The target is a bAvd-like domain-containing protein from bacteria, and the sequence shown may be only one domain of it. Every structure and every verdict on binding here is computed; nothing has been measured at the bench.

Target sequence: MALQFPKYERHVLSAEIRSTLNRVLHLTVQAAKRYHKKTTLQDLDIEVEFLRALVRKARRLGYITPNRYEVWSRHIDEIGRMVGGWIRSVSGDSR

The site lies almost entirely on helices. It mixes acids (Asp43, Asp45, Glu47, Glu49), bases (Arg23, Arg56, Arg60), a greasy patch (Ile46, Phe50, Ala53) and polar Thr39 and Gln42. The binder is an antibody Fv, numbered sequentially along each chain.

Starting binder: VH: EVQLQQSGAELVKPGASVKLSCTASGFTITEYGMHWVKQRPEQGLEWIGRIIAKYGDTRYDPKFQGKATITADTSSNSAYLQVSSLTSEDTAVYYCARSAVHYPVFNYWGQGTSVTVSS VL: DIQMTQTTSSLSASLGDRVTISCRASQDIERFLNWYQQKPDGTVKLLIYYASRLLSGVPSRFSGSGSGTDYSLTISNLEQEDVATYFCQQAYSGLVTFGGGTKLEIK

In the starting model, heavy-chain Glu31 and Arg98 form salt bridges with target Arg23 and Asp43. Heavy-chain Tyr103 covers Ile46 and Phe50, while light-chain Tyr50 and Arg53 work around Glu49. This design is the first baseline.

## Step 1: Heavy-chain 102 and 103, light-chain 91

Grafting heavy-chain His102→Leu/Tyr103→Phe and light-chain Ala91→His onto the baseline greatly loosens its predicted grip on the target. The baseline stays. In it, His102 and Tyr103, both in CDR-H3, pack against target Phe50, and Tyr103 also reaches Ile46; Ala91 in CDR-L3 has no steady contact. The variant's modelled pose is unreliable, so the contacts cannot say which mutation matters.

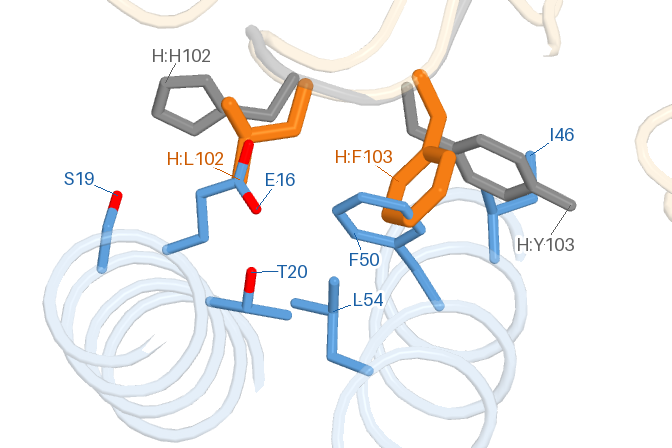
Heavy-chain His102→Leu/Tyr103→Phe, laid onto the earlier pose near target Glu16, Ile46 and Phe50: old side chains gray, new ones orange, target residues blue. Dashes in these pictures mark polar contacts in a single prediction; the text goes by what most predictions agree on, which may be fewer bonds.

## Step 2: Heavy-chain 32 and 98, light-chain 55

Put simply, heavy-chain Tyr32→Arg/Arg98→Pro with light-chain Leu55→Gln is predicted to make this binder stick far less tightly. The baseline is kept. There, CDR-H1 Tyr32 hydrogen-bonds to target Arg23 and Asp43, Arg98 pairs with Asp43, and light-chain Leu55 packs on Gln42. A likely factor is that proline has no positive charge to offer Asp43.

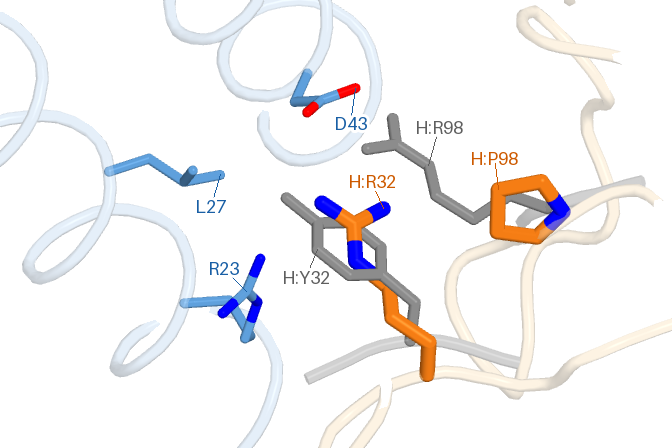
Heavy-chain Tyr32→Arg/Arg98→Pro, laid onto the earlier pose near target Arg23, Leu27 and Asp43.

## Step 3: Heavy-chain 103, light-chain 94

The predicted affinity of the heavy-chain Tyr103→Phe, light-chain Gly94→Ser variant increases, and it becomes the new baseline. Phe103 keeps the packing on target Ile46 and Phe50, and neighboring His102 now also packs on Glu16. Light-chain residue 94 has no steady contact before or after. Perhaps a purely hydrophobic ring suits this greasy patch, though the two mutations are not tested apart.

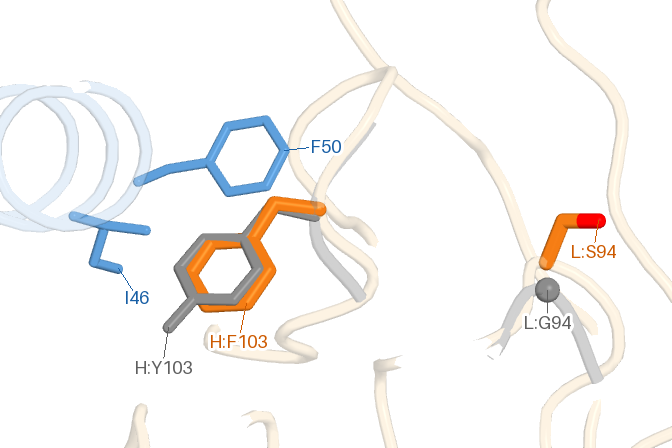
Heavy-chain Tyr103→Phe and light-chain Gly94→Ser, with target Ile46 and Phe50.

## Step 4: Heavy-chain 32, light-chain 50 and 56

Introduce heavy-chain Tyr32→His and light-chain Tyr50→Trp/Ser56→Asn, and what you get is a steep predicted decline in binding. The baseline stands. Its light-chain Tyr50, in CDR-L2, packs on target Glu49 and Ala53 and hydrogen-bonds to Arg56; Ser56 makes only marginal contact. The bulkier tryptophan may fit poorly here, but the variant's interface is not modelled dependably and the three changes are inseparable.

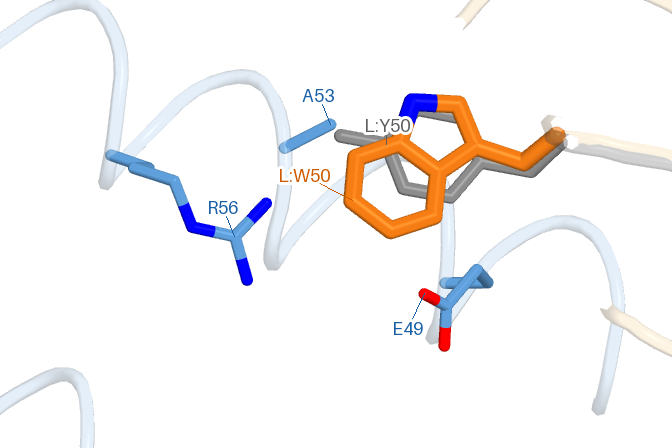
Light-chain Tyr50→Trp, laid onto the earlier pose near target Glu49, Ala53 and Arg56.

## Step 5: Heavy-chain 108, light-chain 30

The heavy-chain Tyr108→Gln, light-chain Glu30→Asp variant is predicted to bind the target about as well, so the baseline is not replaced. In CDR-H3, Gln108 still packs on target Thr39 but gives up Tyr108's hydrogen bonds to Thr39 and Gln42. In CDR-L1, Asp30 keeps the salt bridge with Arg60, presumably because it carries the same negative charge as glutamate.

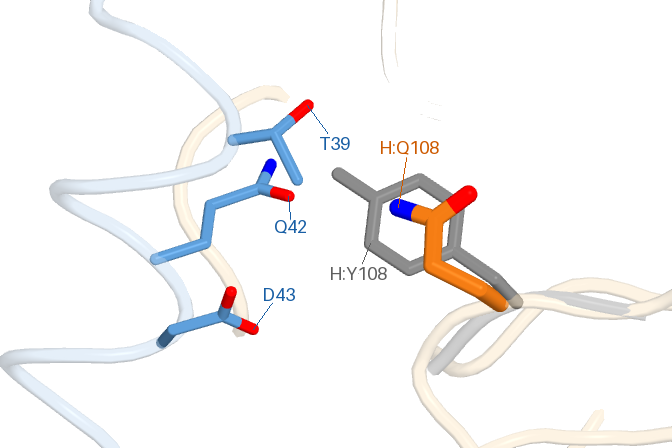
Heavy-chain Tyr108→Gln, with target Thr39, Gln42 and Asp43.

## Step 6: Heavy-chain 26, light-chain 49 and 53

With heavy-chain Gly26→Pro and light-chain Tyr49→His/Arg53→Leu, this binder is predicted to grip the target much worse. The baseline is retained. In it, light-chain Tyr49 hydrogen-bonds to target Asp45 and packs on Ile46 and Glu49, while Arg53 forms salt bridges with Asp45 and Glu49. Leucine cannot replace that charge pairing, which may contribute to the loss; the model does not separate the three mutations.

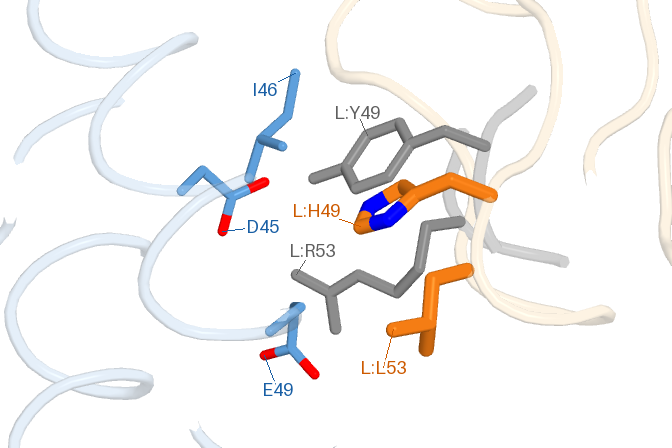
Light-chain Tyr49→His/Arg53→Leu, with target Asp45, Ile46 and Glu49.

## Step 7: Heavy-chain 108, light-chain 55

Grafting heavy-chain Tyr108→Leu and light-chain Leu55→Phe onto the baseline greatly loosens its predicted hold on the target, and the baseline stays. Phe55 still packs on target Gln42, but Leu108 loses all steady contact, and His102 no longer packs on Glu16. Leucine's side chain cannot form the hydrogen bonds Tyr108 makes with Thr39 and Gln42, a plausible part of the problem.

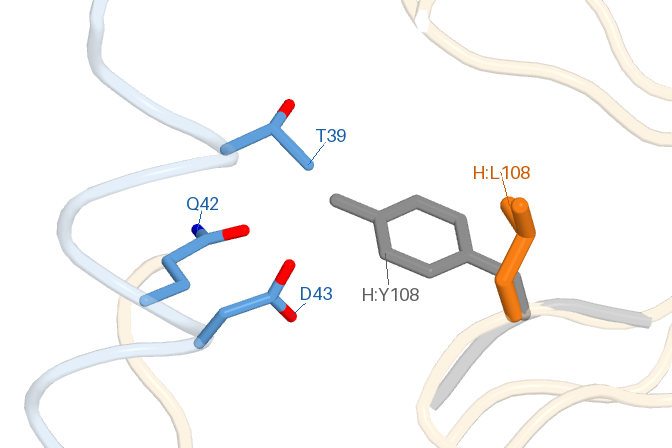
Heavy-chain Tyr108→Leu, with target Thr39, Gln42 and Asp43.

## Step 8: Heavy-chain 98, 103 and 108

Put simply, heavy-chain Arg98→Lys/Phe103→Gly/Tyr108→Ser is predicted to make this binder stick to the target far less tightly. The baseline remains. All three positions are in CDR-H3, and the new interface cannot be read with confidence. Glycine has no side chain to fill Phe103's place against target Ile46 and Phe50, which may hurt, but no single change can be blamed.

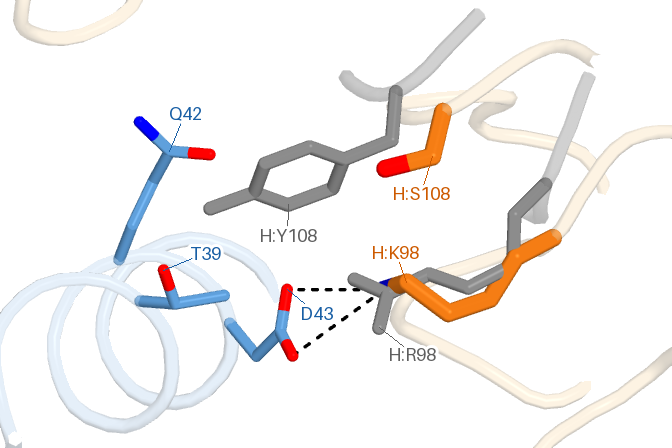
Heavy-chain Arg98→Lys and Tyr108→Ser, with target Thr39, Gln42 and Asp43.

## Step 9: Heavy-chain 100, light-chain 30

The predicted affinity of the heavy-chain Ala100→Leu, light-chain Glu30→Asp variant increases, and both mutations enter the baseline. Ala100 only grazes target Glu47; Leu100 packs on both Ile46 and Glu47. Asp30 preserves the Arg60 salt bridge. The extra hydrophobic surface of Leu100 may outweigh two losses: Tyr108's hydrogen bond to Thr39 and light-chain Arg53's salt bridge with Asp45.

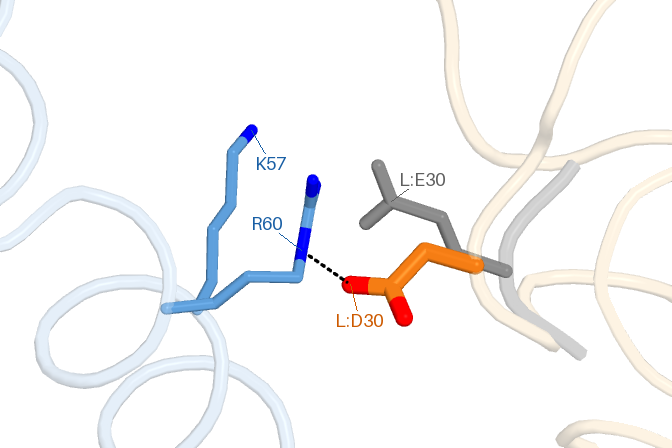
Light-chain Glu30→Asp, with target Lys57 and Arg60.

## Step 10: Heavy-chain 31 and 32

Introduce heavy-chain Glu31→Leu/Tyr32→Leu, and what you get is a large predicted decline in binding. The baseline is unchanged. Its Glu31 forms a salt bridge with target Arg23, and Tyr32 hydrogen-bonds to Arg23 and Asp43. Two leucines place greasy side chains beside charged partners and can satisfy neither, a probable reason for the drop.

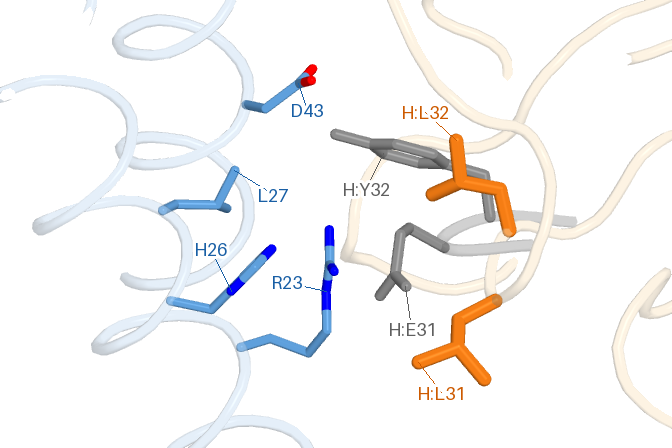
Heavy-chain Glu31→Leu/Tyr32→Leu, laid onto the earlier pose near target Arg23, His26, Leu27 and Asp43.

## Step 11: Light-chain 30, 50 and 56

The light-chain Asp30→Gly/Tyr50→Trp/Ser56→Phe variant is predicted to bind the target much worse, so the baseline holds. Trp50 still packs on target Ala53 and Arg56 but loses the hydrogen bond to Arg56. Phe56 finds Ile87, and Arg53 regains its Asp45 salt bridge. Uncharged Gly30 cannot pair with Arg60, which may help explain why these gains do not compensate.

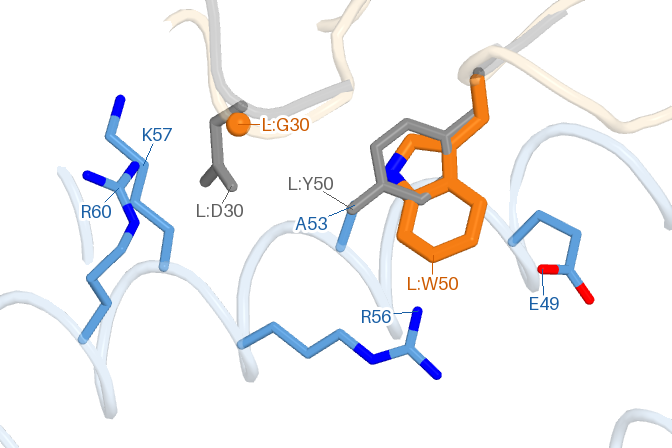
Light-chain Asp30→Gly/Tyr50→Trp, with target Glu49, Ala53, Arg56, Lys57 and Arg60.

## Step 12: Heavy-chain 98 and 107, light-chain 92

With heavy-chain Arg98→Gly/Asn107→Asp and light-chain Tyr92→Gln, this binder is predicted to grip the target far worse. The baseline is kept. Its Arg98 pairs with target Asp43, Asn107 hydrogen-bonds to the same acid and packs on Ile46, and Tyr92 has only a fleeting contact with Lys57. Removing a positive charge and adding a negative one near Asp43 probably makes this spot less favorable.

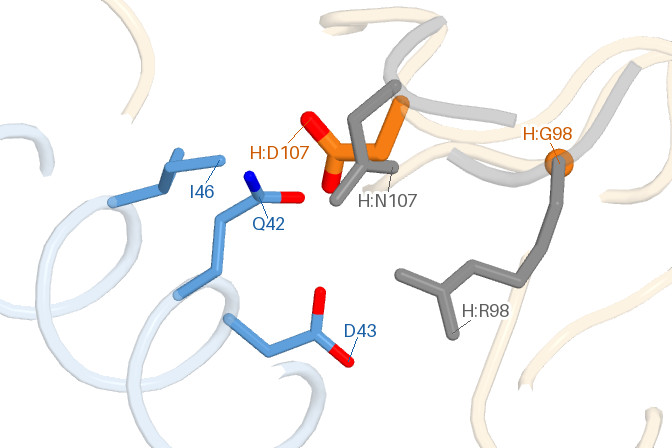
Heavy-chain Arg98→Gly/Asn107→Asp, laid onto the earlier pose near target Gln42, Asp43 and Ile46.

## Step 13: Heavy-chain 31, 55 and 102

Grafting heavy-chain Glu31→Gln/Tyr55→Asn/His102→Leu onto the baseline improves its predicted grip on the target, and the result is the new baseline. Gln31 trades the salt bridge with target Arg23 for hydrogen bonds from its side chain and backbone. Leu102 drops His102's hydrogen bond to Ser19 but packs on Glu16 and Phe50. Residue 55, in CDR-H2, touches nothing steadily in either design. Leu102's hydrophobic character may suit Phe50, but the credit remains shared.

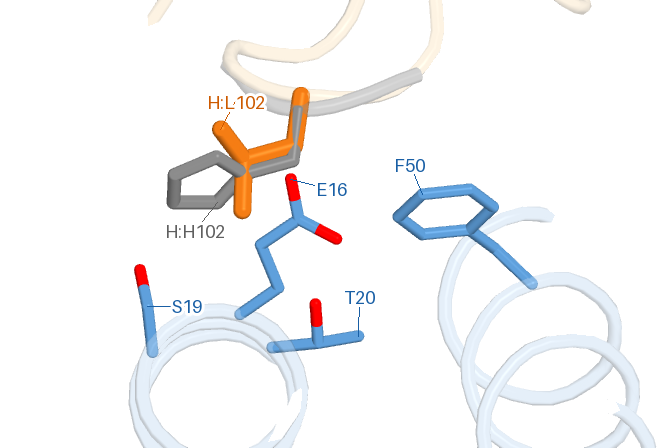
Heavy-chain His102→Leu, with target Glu16, Ser19, Thr20 and Phe50.

## Step 14: Heavy-chain 31 and 33

Put simply, heavy-chain Gln31→Asp/Gly33→Leu is predicted to make this binder stick to the target far less tightly. The baseline stays. Gln31 holds target Arg23 through hydrogen bonds, while Gly33, also in CDR-H1, makes no steady contact. An acid at 31 is not obviously wrong beside Arg23, so leucine's bulk in place of glycine may be the larger disturbance, though the pair is untested separately.

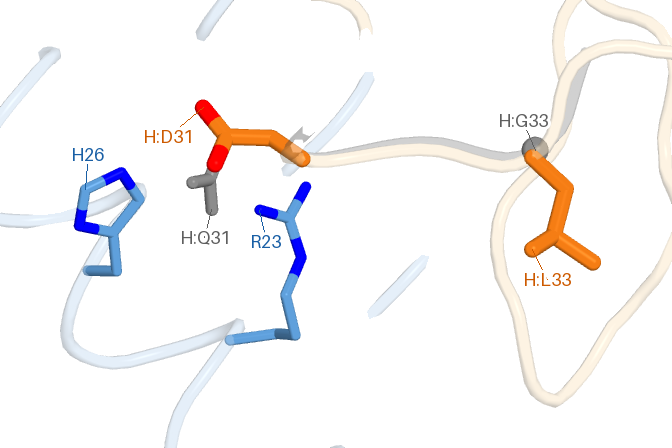
Heavy-chain Gln31→Asp/Gly33→Leu, laid onto the earlier pose near target Arg23 and His26.

## Step 15: Heavy-chain 100, light-chain 30

The predicted affinity of the heavy-chain Leu100→Phe, light-chain Asp30→Phe variant decreases sharply, leaving the baseline in place. Leu100 packs on target Ile46 and Glu47 there, and Asp30 forms a salt bridge with Arg60. Phenylalanine at light-chain 30 has no charge to offer Arg60, a likely cost, but the larger ring at heavy-chain 100 could matter too.

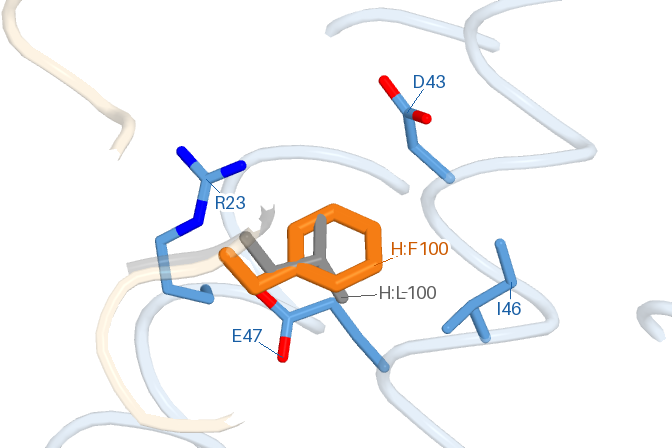
Heavy-chain Leu100→Phe, laid onto the earlier pose near target Arg23, Asp43, Ile46 and Glu47.

## Step 16: Heavy-chain 101, light-chain 91

Introduce heavy-chain Val101→Ile and light-chain Ala91→His, and what you get is no real shift in predicted binding; the baseline is not replaced. His91 now packs on target Phe50, and Phe103 gains Thr20 and Leu54 while losing Ile46. Val105 gains Phe50 just as Leu102 loses it. Residue 101 has no steady contact either way. The gains and losses appear to offset each other.

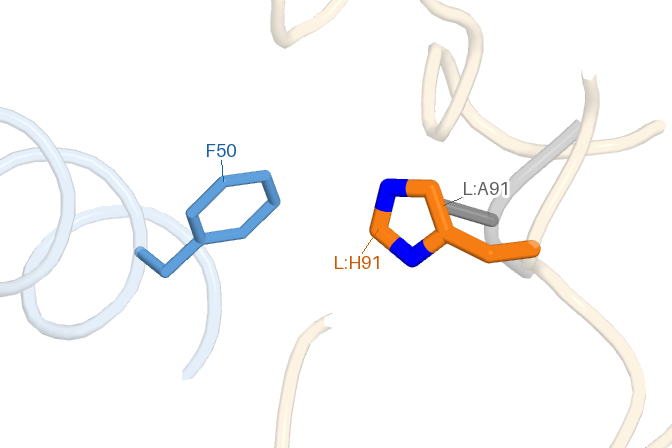
Light-chain Ala91→His, with target Phe50.

## Step 17: Heavy-chain 98, light-chain 50

The heavy-chain Arg98→Thr, light-chain Tyr50→His variant is predicted to bind the target much worse, and the baseline stays. Its Arg98 forms a salt bridge with target Asp43; Tyr50 packs on Glu49 and Ala53 and hydrogen-bonds to Arg56. Threonine is neutral, so losing the charge pairing with Asp43 is a reasonable suspect, with the change at Tyr50 a possible second.

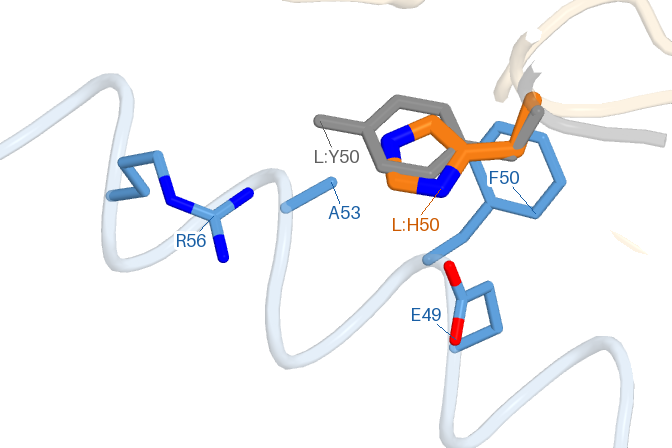
Light-chain Tyr50→His, with target Glu49, Phe50, Ala53 and Arg56.

## The final design

The best design is the baseline set at step 13, predicted to bind far better than the starting one. It carries heavy-chain Glu31→Gln, Tyr55→Asn, Ala100→Leu, His102→Leu and Tyr103→Phe, plus light-chain Glu30→Asp and Gly94→Ser.

Final binder: VH: EVQLQQSGAELVKPGASVKLSCTASGFTITQYGMHWVKQRPEQGLEWIGRIIAKNGDTRYDPKFQGKATITADTSSNSAYLQVSSLTSEDTAVYYCARSLVLFPVFNYWGQGTSVTVSS VL: DIQMTQTTSSLSASLGDRVTISCRASQDIDRFLNWYQQKPDGTVKLLIYYASRLLSGVPSRFSGSGSGTDYSLTISNLEQEDVATYFCQQAYSSLVTFGGGTKLEIK

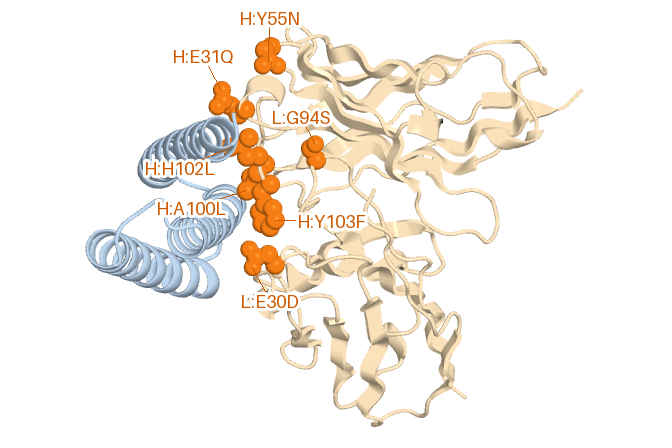
The whole final complex, target pale blue and binder pale orange, with the side chains that differ from the start as orange spheres.

## What this target wants from a binder

The predictions favor a hydrophobic heavy-chain CDR-H3 over target Ile46 and Phe50: leucine at 100 and 102, phenylalanine at 103. Context matters, since His102→Leu also appears in the failed mix of step 1, and phenylalanine at 100 appears only in a losing pair.

Around that patch, charge and polarity need matching. Heavy-chain Arg98 faces Asp43, and every design replacing it, even with lysine, fares far worse, though always alongside other mutations. Tyr32 and Asn107 also serve Asp43, and their replacements fail in similar company. At 31, glutamate and glutamine both serve Arg23 in successful designs; leucine does not, and aspartate remains unresolved. At 108, tyrosine or glutamine is favored over leucine or serine.

On the light chain, the predictions favor an acid at 30 for Arg60, Tyr50 beside Ala53 and Arg56, and Arg53 near Glu49. Tyr49 and Leu55 are also best left alone, on thinner evidence. What to avoid is a neutral side chain where a charge is paired, added negative charge near Asp43, and changes to several contact residues at once, which also hide the cause of any loss.